# Editing a Minibinder Against a B12-Binding Domain

The target was a B12-binding domain containing protein from *Heliomicrobium modesticaldum*. Its site was a mostly helical surface bordered by loops, and the binder was a 64-residue, three-helix minibinder.

Target sequence: MNRINVAQEHYCSAATQMIMAQLYPFVFSGPSKNRRLVATSVSGELHEIGIRMVADFLEMDGWDTYYLGASTPAANVVQALRDNNAQVLALSATMTFHVRNVEDMIRVVRAAKDVGNVKIMVGGYPFNIEKDLWRQVGADAYAADALAAVDTANRLVTGE

Starting binder: SEETALKRAILAALYGLEDGMSREEVIDQALYQAGSKDPKTREKVRELVKAIIDEHNELERALN

The two are predicted to dock like this:
């Protein structure tokens, strides 16, 4: 679920909203796969388009996606995974100094008994430029972009 | 599929317009995110995205 606060209403212009309303039934008409994903960014970025696009592309692919706002505390991420019975957690980071936050988030999630075995996929610029970084932070997979994220999320739940 | 590529292109174009991308940037992102190498599909993506951009610009002018 995407959240747009009142102070940021200008990010969803009236023109864009009108066009989306016309196209929404066409774009989101596919059958459900009964798969659930929580998505969040550890960055406090104004431009979260990448992770939001990942969530929407997965929604198109039949997933139920739950987008949490940027900089969501780890305890809230754990609760969201629990509340939604999520199979995959998608984490993005924009800057290399955010990698510690990703590692810390994964550590907290793994320590929670009931959700610790959730599949964790990471993405963003730091993971694109350093080949094994996703393994070092303890993720199960890496996706270079939204297209790859759809394929990767599906493989994570099928065990391929 | 062509239908899936068109759907991805629609979403990518609207995100690009919301983010303030130029016309060419919106088209390029939509083509990238459509994820198709088929020339016929890519041409349909271009035409659809151009129409979306034109409608967006007309609506913005009407609101101003």
């Amino acid at each position: 679920m995407n959240r747009i606060n009142v102070a940021q209403e200008h990010y969803c212009s009236a023109a864009t909203q009108m066009i989306m309303a016309q196209l929404y039934p066409f774009v989101f008409s596919g059958p459900s796969k009964n798969r659930r994903l929580v998505a969040t960014s550890v960055s406090g970025e104004l431009h979260e388009i990448g992770i939001r696009m990942v969530a929407d592309f997965l929604e198109m692919d039949g997933w139920d996606t739950y987008y949490l706002g940027a900089s969501t505390p780890a305890a809230n991420v754990v609760q969201a995974l629990r509340d939604n019975n999520a199979q995959v957690l998608a984490l993005s980071a924009t800057m290399t100094f955010h990698v510690r936050n990703v590692e810390d988030m994964i550590r907290v999630v793994r320590a929670a008994k009931d959700v610790g075995n959730v599949k964790i996929m990471v993405g963003g610029y730091p993971f694109n430029i350093e080949k094994d970084l996703w393994r070092q932070v303890g993720a199960d997979a890496y996706a270079a972009d939204a297209l790859a994220a759809v394929d990767t999320a599906n493989r994570l739940v099928t065990g391929e | 599929s062509e239908e899936t590529a068109l759907k991805r292109a629609i979403l990518a174009a609207l995100y690009g317009l919301e983010d303030g991308m130029s016309r060419e940037e919106v088209i390029d992102q939509a083509l990238y995110q459509a994820g198709s190498k088929d020339p016929k599909t890519r041409e349909k993506v271009r035409e659809l995205v151009k129409a979306i951009i034109d409608e967006h610009n007309e609506l913005e002018r009407a609101l101003n």

At the start, binder helix 1 ran across a hydrophobic stretch including target Met20, Phe26, Val27, Phe57 and Met60. Helix 2 reached target Met53 and Asp145, while helix 3 lay along target Ala14, Ala15 and Ile19.

All structures and effects on binding described here were computed, not measured in a laboratory. Each design made a pair of edits to the template, the best binder up to that point, and was compared with it. Residues belong to the binder unless identified as the target's.

## 1. Tyr32Phe and Leu63Met

With Tyr32Phe and Leu63Met, predicted binding was essentially unchanged, and the template stayed. Phe32 lacked the hydroxyl that had hydrogen-bonded to target Asp145. Met63 extended the leucine's contact with target Ala14 to Ala15 and Met18, so a gain and a loss may have cancelled.

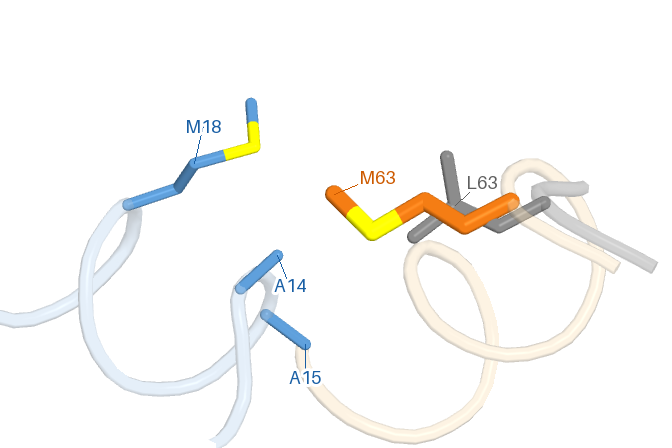
Leu63Met beside target Ala14, Ala15 and Met18, with the old side chain gray, the new one orange and target residues blue. Throughout, dashed lines are the polar contacts of just the one model drawn; the text follows the consensus of the predictions, so the two can differ.

## 2. Leu14Lys and Leu59Met

Leu14Lys with Leu59Met scored below the template and was dropped. Lys14 gained a salt bridge to target Asp56 and a hydrogen bond to target Tyr24, but gave up the leucine's packing against target Thr16 and Ile19. Glu18 also lost its hydrogen bonds. Since Met59 kept its partners, placing a charge at hydrophobic position 14 was the likelier cause.

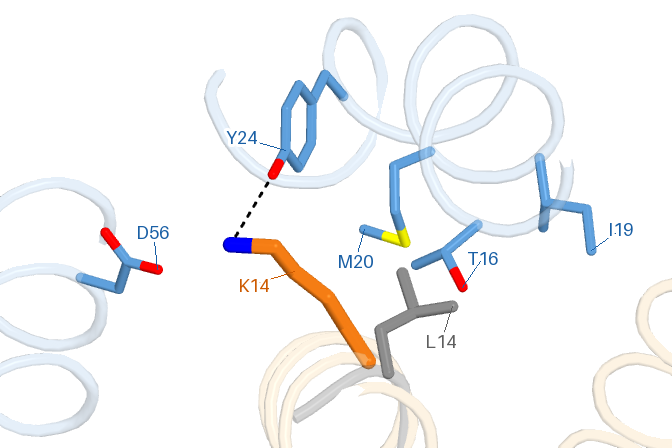
Leu14Lys with target Thr16, Ile19, Met20, Tyr24 and Asp56.

## 3. Lys7Val and Gly16Met

The pair Lys7Val and Gly16Met scored level with the template, which was retained. Valine still met target Phe26 and Met60, but lost target Val27 and the hydrogen bond to the target Phe26 backbone. Met16 only grazed target Met53. New contacts from Leu11, Tyr15 and Glu18 may have compensated.

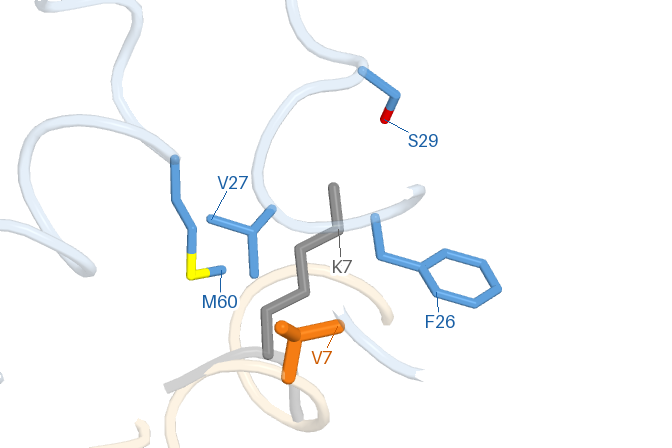
Lys7Val with target Phe26, Val27, Ser29 and Met60.

## 4. Glu18Gln and His56Trp

Glu18Gln and His56Trp gave a poorer predicted binder and were discarded. Gln18 kept hydrogen bonds to target Ser13 and Thr16 but left target Tyr11 and Cys12. The larger Trp56 added contact with target Ile19 and a hydrogen bond to target Thr16. These contacts did not clearly explain the decline.

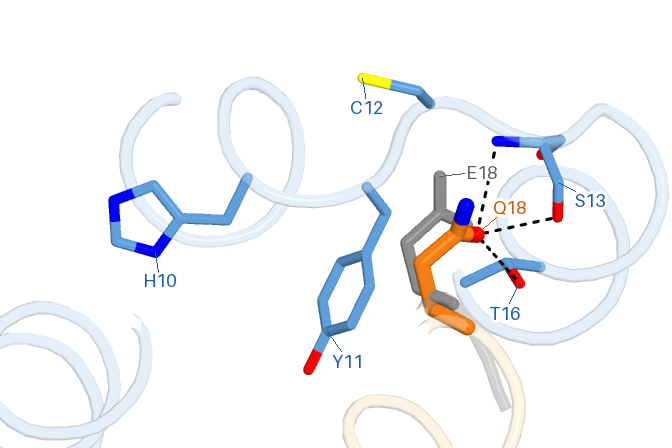
Glu18Gln with target Tyr11, Cys12, Ser13 and Thr16.

## 5. Ile10Lys and Leu11Ala

After Ile10Lys and Leu11Ala, the modelled interface deteriorated sharply, and the pair was rejected. The binder could no longer be placed reliably. Ile10 had covered target Leu23, Phe26 and Val27, while Leu11 had nestled among target Val27, Phe28, Phe57 and Met60. Charging one and shortening the other probably dismantled the hydrophobic centre of the interface.

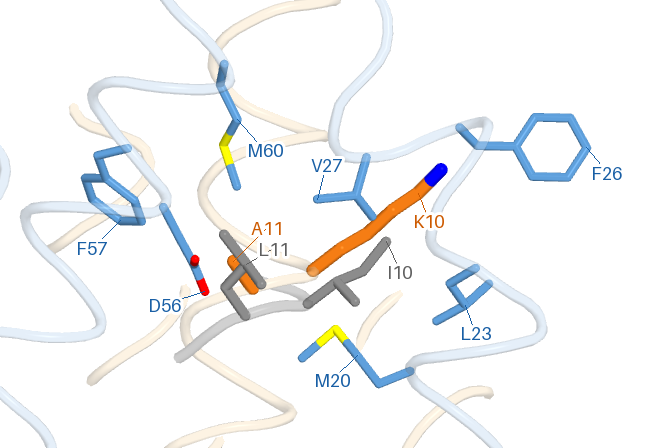
Leu11Ala and Ile10Lys with target Leu23, Phe26, Val27, Phe57 and Met60.

## 6. Glu3Arg and Lys7Arg

Predicted binding was reduced by Glu3Arg and Lys7Arg, so neither was kept. Both arginines preserved the earlier packing. Arg3 added a hydrogen bond to target Ser29, and Arg7 extended its backbone bonding from target Phe26 to Val27, Ser29 and Met60. The contacts left the result unexplained: extra hydrogen bonds did not guarantee a better prediction.

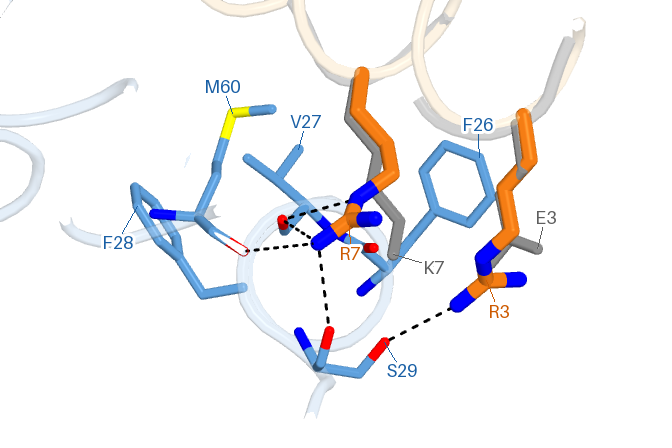
Lys7Arg and Glu3Arg with target Phe26, Val27, Ser29 and Met60.

## 7. Glu18Ala and Tyr32His

Glu18Ala with Tyr32His scored above the template and replaced it. Ala18 surrendered the glutamate's hydrogen bonds to target Ser13 and Thr16, while the smaller His32 preserved a hydrogen bond to target Asp145. Nearby, Leu11 reached target Met20, and Tyr15 gained target Val6 and a hydrogen bond to the target Arg52 backbone. Removing a partly buried charge may have let helix 1 settle, although neither edit was tested alone.

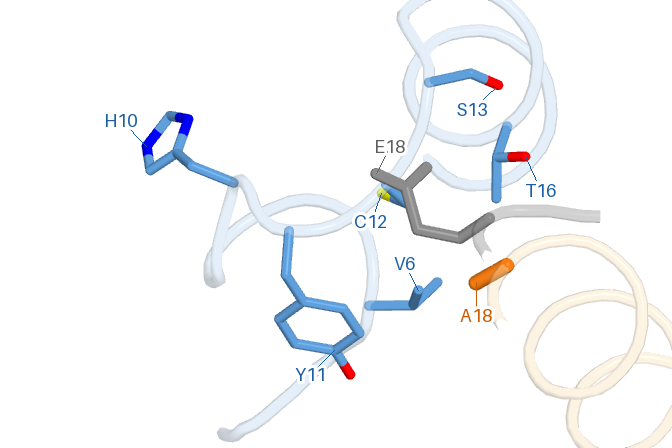
Glu18Ala with target Val6, Tyr11, Cys12, Ser13 and Thr16.

## 8. Leu11Phe and Leu17Ser

Leu11Phe and Leu17Ser produced a much poorer predicted binder, which was abandoned. No dependable binding position emerged. Leu17 had only brushed target Thr16, whereas Leu11 was surrounded by target residues including Met20, Val27 and Phe57. A rigid ring probably fitted that space badly, though serine could also have weakened the helix.

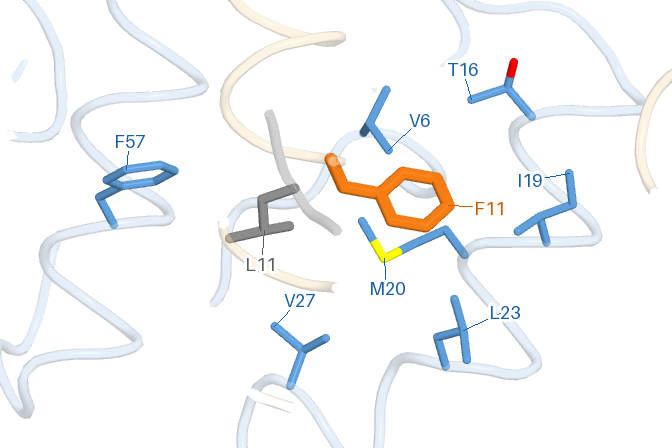
Leu11Phe, with the variant laid onto the template's pose, beside target Met20, Leu23, Val27 and Phe57.

## 9. Glu60Gln and Leu63Ile

Glu60Gln and Leu63Ile left predicted binding about the same and were not adopted. Gln60 lost the hydrogen bond that glutamate made to target Ser13, while Ile63 kept target Ala14 and added Ala15. This end of helix 3 appeared tolerant of conservative edits.

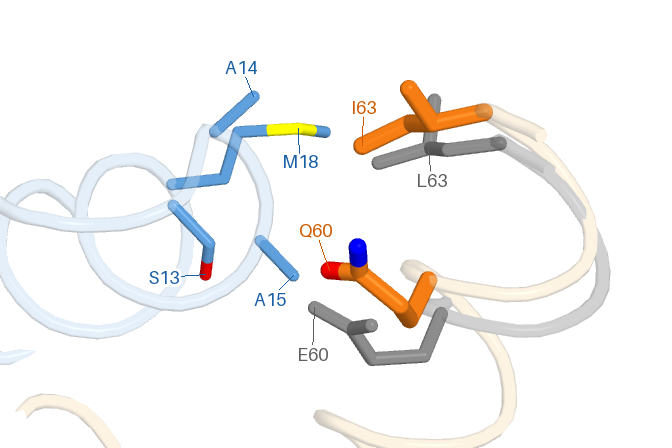
Leu63Ile and Glu60Gln with target Ser13, Ala14, Ala15 and Met18.

## 10. Leu11Tyr and Leu14Gln

The design carrying Leu11Tyr and Leu14Gln scored far below the template and was set aside. Tyr11 kept most of the leucine's partners but lost target Phe57, and both Lys7 and Arg8 lost target Met60. Gln14 still met target Thr16, Ile19 and Met20, but brought a polar amide to a largely nonpolar patch. Both excess bulk and misplaced polarity may have contributed.

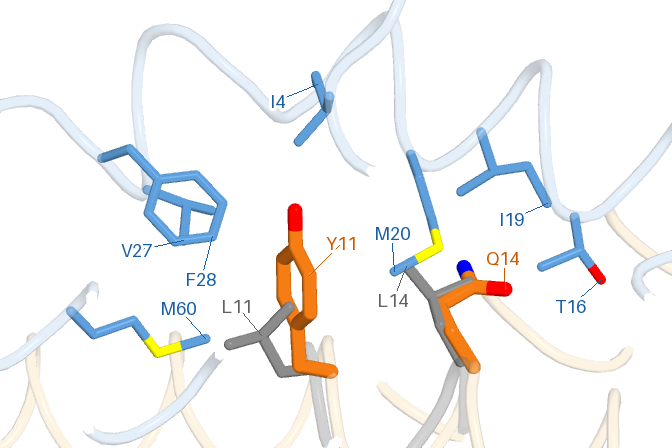
Leu11Tyr and Leu14Gln with target Thr16, Ile19, Met20, Val27, Phe28 and Met60.

## 11. Lys7Phe and Glu60Gln

The modelled interface deteriorated with Lys7Phe and Glu60Gln, and the template was kept. Phe7 could not reproduce the lysine's hydrogen bonds to target Phe26 and Ser29, and positions 3, 7 and 10 all lost contact with target Phe26. Gln60 again lost its bond to target Ser13, but this had been tolerated in design 9, pointing to the ring at position 7.

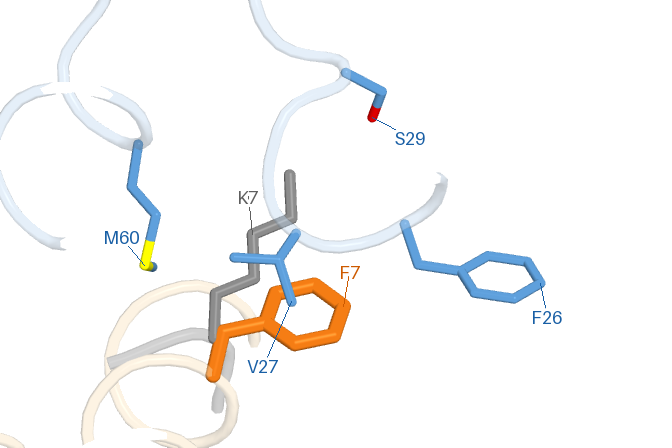
Lys7Phe with target Phe26, Val27, Ser29 and Met60.

## 12. Ile10Val and Glu60Leu

Ile10Val combined with Glu60Leu reduced predicted binding and went no further. Valine, one carbon smaller, still met target Leu23 and Val27 but no longer reached Phe26. Leu60 traded the hydrogen bond to target Ser13 for contact with target Ala15, and His56 lost its bond to that serine too. Either loss could have mattered.

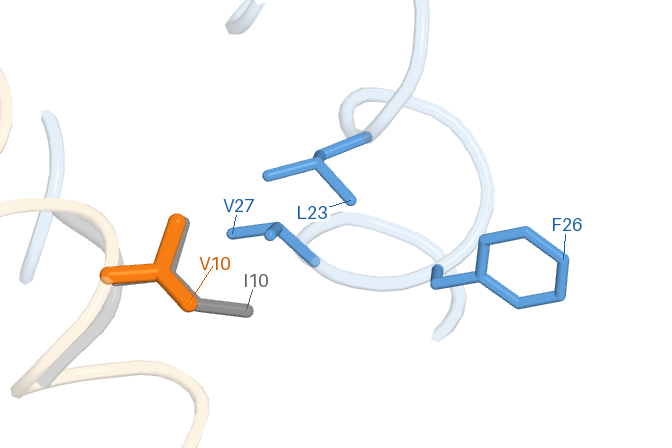
Ile10Val with target Leu23, Phe26 and Val27.

## 13. Leu14Asn and Ala18Ser

Leu14Asn and Ala18Ser made a poorer predicted binder and were not retained. The polar Asn14 lost target Ile19, while Ser18, like alanine, made only glancing contacts. Lys7 and His56 lost hydrogen bonds to target Ser29 and Thr16, respectively. As with lysine and glutamine, the result suggested that position 14 needed a nonpolar side chain.

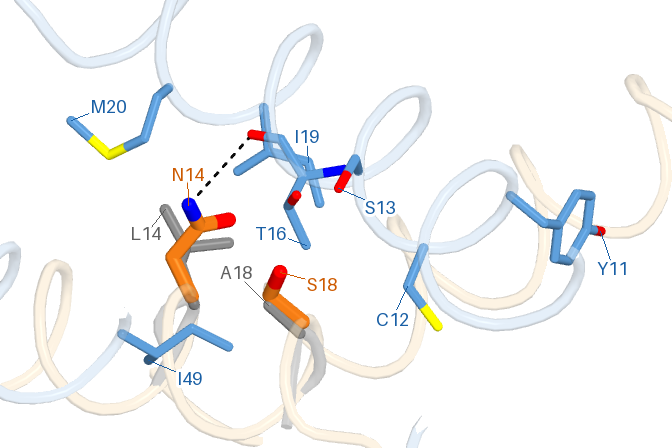
Leu14Asn and Ala18Ser with target Cys12, Thr16, Ile19, Met20 and Ile49.

## 14. Gln33Leu and Glu47Lys

Predicted binding was improved by Gln33Leu and Glu47Lys, and this design became the template. Leu33 gave up a hydrogen bond to the target Leu147 backbone, kept target Phe57 and Asp145, and added target Met53. Leucine plausibly suited the methionine and aromatic ring better than an amide did. Position 47 had no persistent target contact before or after, though an indirect effect remained possible.

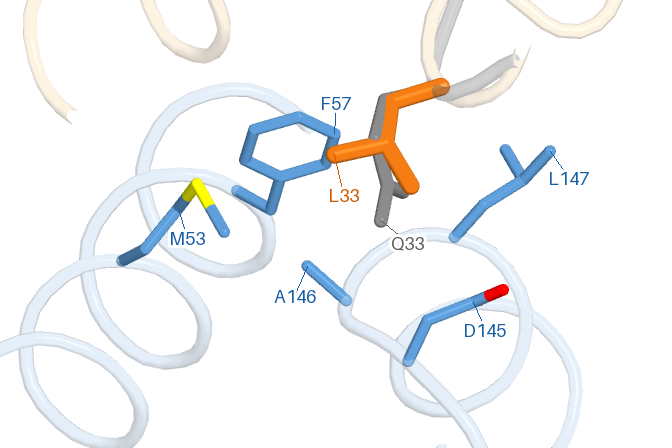
Gln33Leu with target Met53, Phe57, Asp145 and Leu147.

## 15. Lys7Ala and Ala12Val

With Lys7Ala and Ala12Val, predicted binding was greatly reduced, and both were rejected. Ala7 retained only contact with target Phe26, losing the lysine's hydrogen bonds and its reach to target Val27 and Met60. Val12 pressed against target Phe57 and Met60, where alanine had only skimmed Met53 and Phe57. The binder shifted, perhaps because it was both less well held and wedged outward.

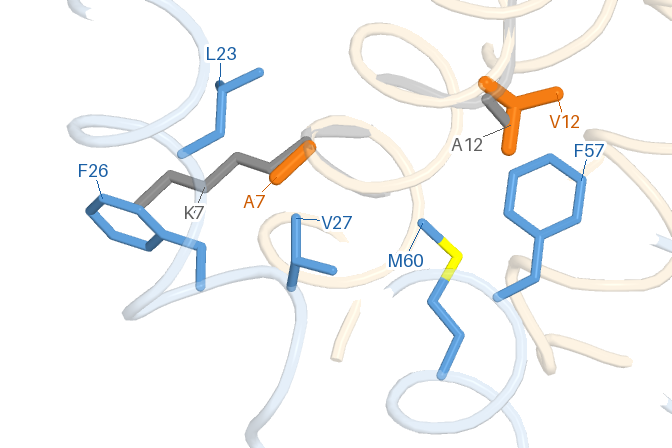
Lys7Ala and Ala12Val, with the old binder laid onto the new pose, beside target Phe26, Val27, Phe57 and Met60.

## 16. His32Phe and Leu33Phe

His32Phe together with Leu33Phe scored far below the template and was discarded. Phe32 touched target Asp145 without the histidine's hydrogen bond, while Phe33 added target Ala146 and Leu147 to the leucine's contacts. Phe32 had been tolerated in design 1, so crowding from Phe33, or from the adjacent rings together, was a plausible cause.

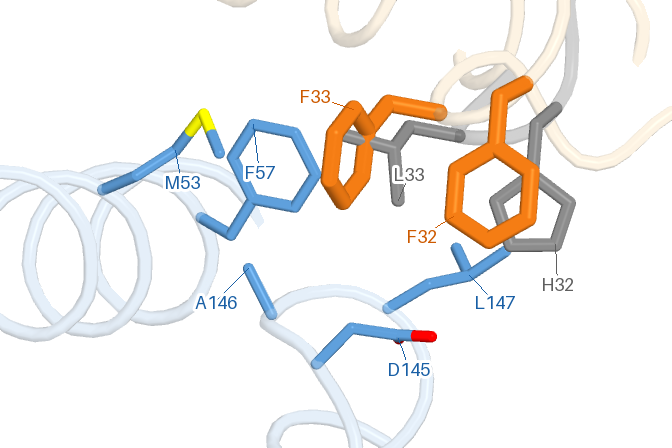
Leu33Phe and His32Phe with target Met53, Phe57, Asp145, Ala146 and Leu147.

## 17. Arg8Tyr and Gln29Met

Arg8Tyr and Gln29Met made no clear difference to predicted binding, so the template stood. Tyr8 lay against target Phe57, Met60 and Leu147, as arginine had, suggesting that packing mattered more there than charge. Position 29 remained in only faint contact with target Met53.

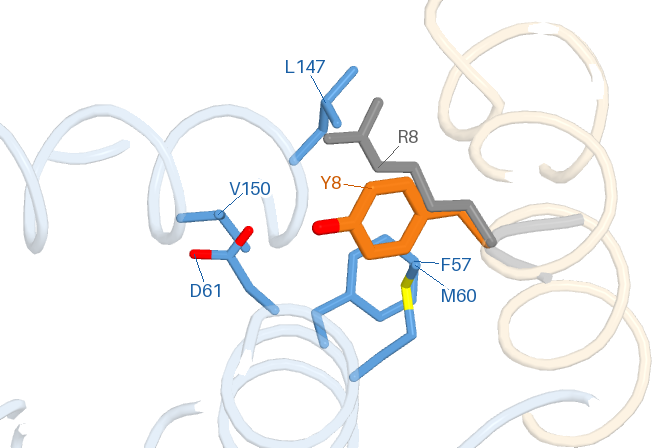
Arg8Tyr with target Phe57, Met60 and Leu147.

## 18. Lys7Trp and Arg8Tyr

Lys7Trp with Arg8Tyr was a poorer predicted binder and was dropped. Trp7 kept the lysine's packing partners but lost its hydrogen bonds, and Ile10 lost target Phe26 and Val27. Tyr8, tolerated in design 17, added a hydrogen bond to the target Phe57 backbone. The bulky ring at position 7 was therefore the likelier problem.

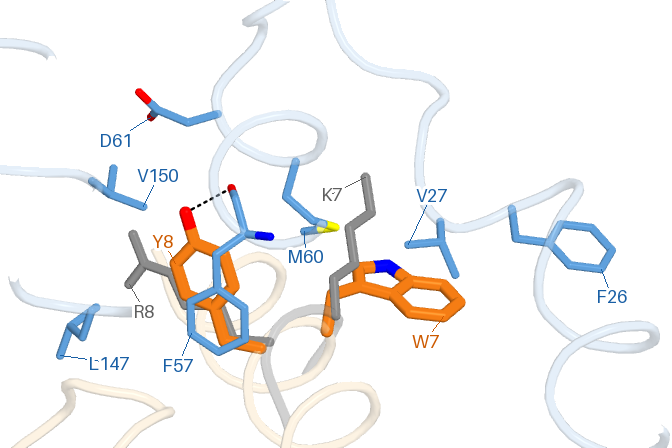
Lys7Trp and Arg8Tyr with target Phe26, Val27, Phe57, Met60 and Leu147.

## 19. Ala12Leu and Leu59Thr

The modelled interface deteriorated severely with Ala12Leu and Leu59Thr, and neither was carried forward. Leu12 bore directly on target Met53 and Phe57, while Leu33 lost target Met53 and His32 lost its bond to target Asp145. This suggested that extra bulk at position 12 displaced helix 2. The shorter Thr59 also lost target Ile19 and may have shared the blame.

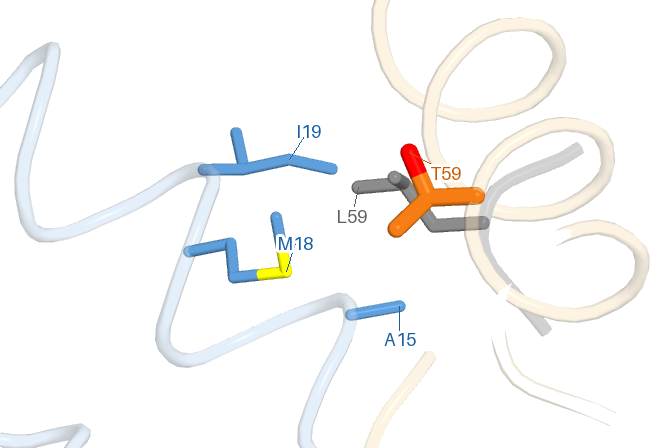
Leu59Thr with target Ala15, Met18 and Ile19.

## What the predictions favored

Design 14 was the best overall, carrying Glu18Ala, Tyr32His, Gln33Leu and Glu47Lys. It scored far above the starting binder, and its interface was predicted with confidence.

Final binder: SEETALKRAILAALYGLADGMSREEVIDQALHLAGSKDPKTREKVRKLVKAIIDEHNELERALN

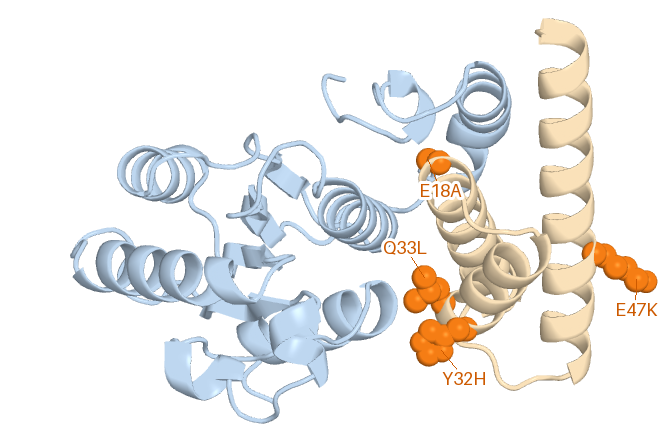
The final complex, with the target pale blue, the binder pale orange and side chains that differ from the start as orange spheres.

Because the edits came in pairs, preferences at single positions were inferences. The predictions favored an aliphatic centre on helix 1: Ile10 against target Leu23, Phe26 and Val27, Leu11 reaching target Phe57 and Met60, and Leu14 on target Ile19 and Met20. Tyr15, never edited, added packing and hydrogen bonds around target Arg52 and Asp56. Alanine appeared to suit positions 12 and 18.

Around that centre, the predictions favored a slender lysine at position 7, bonded to target Phe26 and Ser29, although valine was tolerated in one pairing. Helix 2 did best with His32 bonded to target Asp145 and Leu33 against target Met53 and Phe57. On helix 3, Leu59 covered target Ile19, while His56 and Glu60 bonded to target Ser13. Positions 8, 29 and 63 accepted alternatives.

The predictions argued against shrinking or charging position 10, replacing Leu11 with alanine or an aromatic residue, making position 14 polar, enlarging position 12, and placing rings at position 7 or at both 32 and 33. They favored nonpolar side chains of the right size over added bulk or hydrogen bonds alone.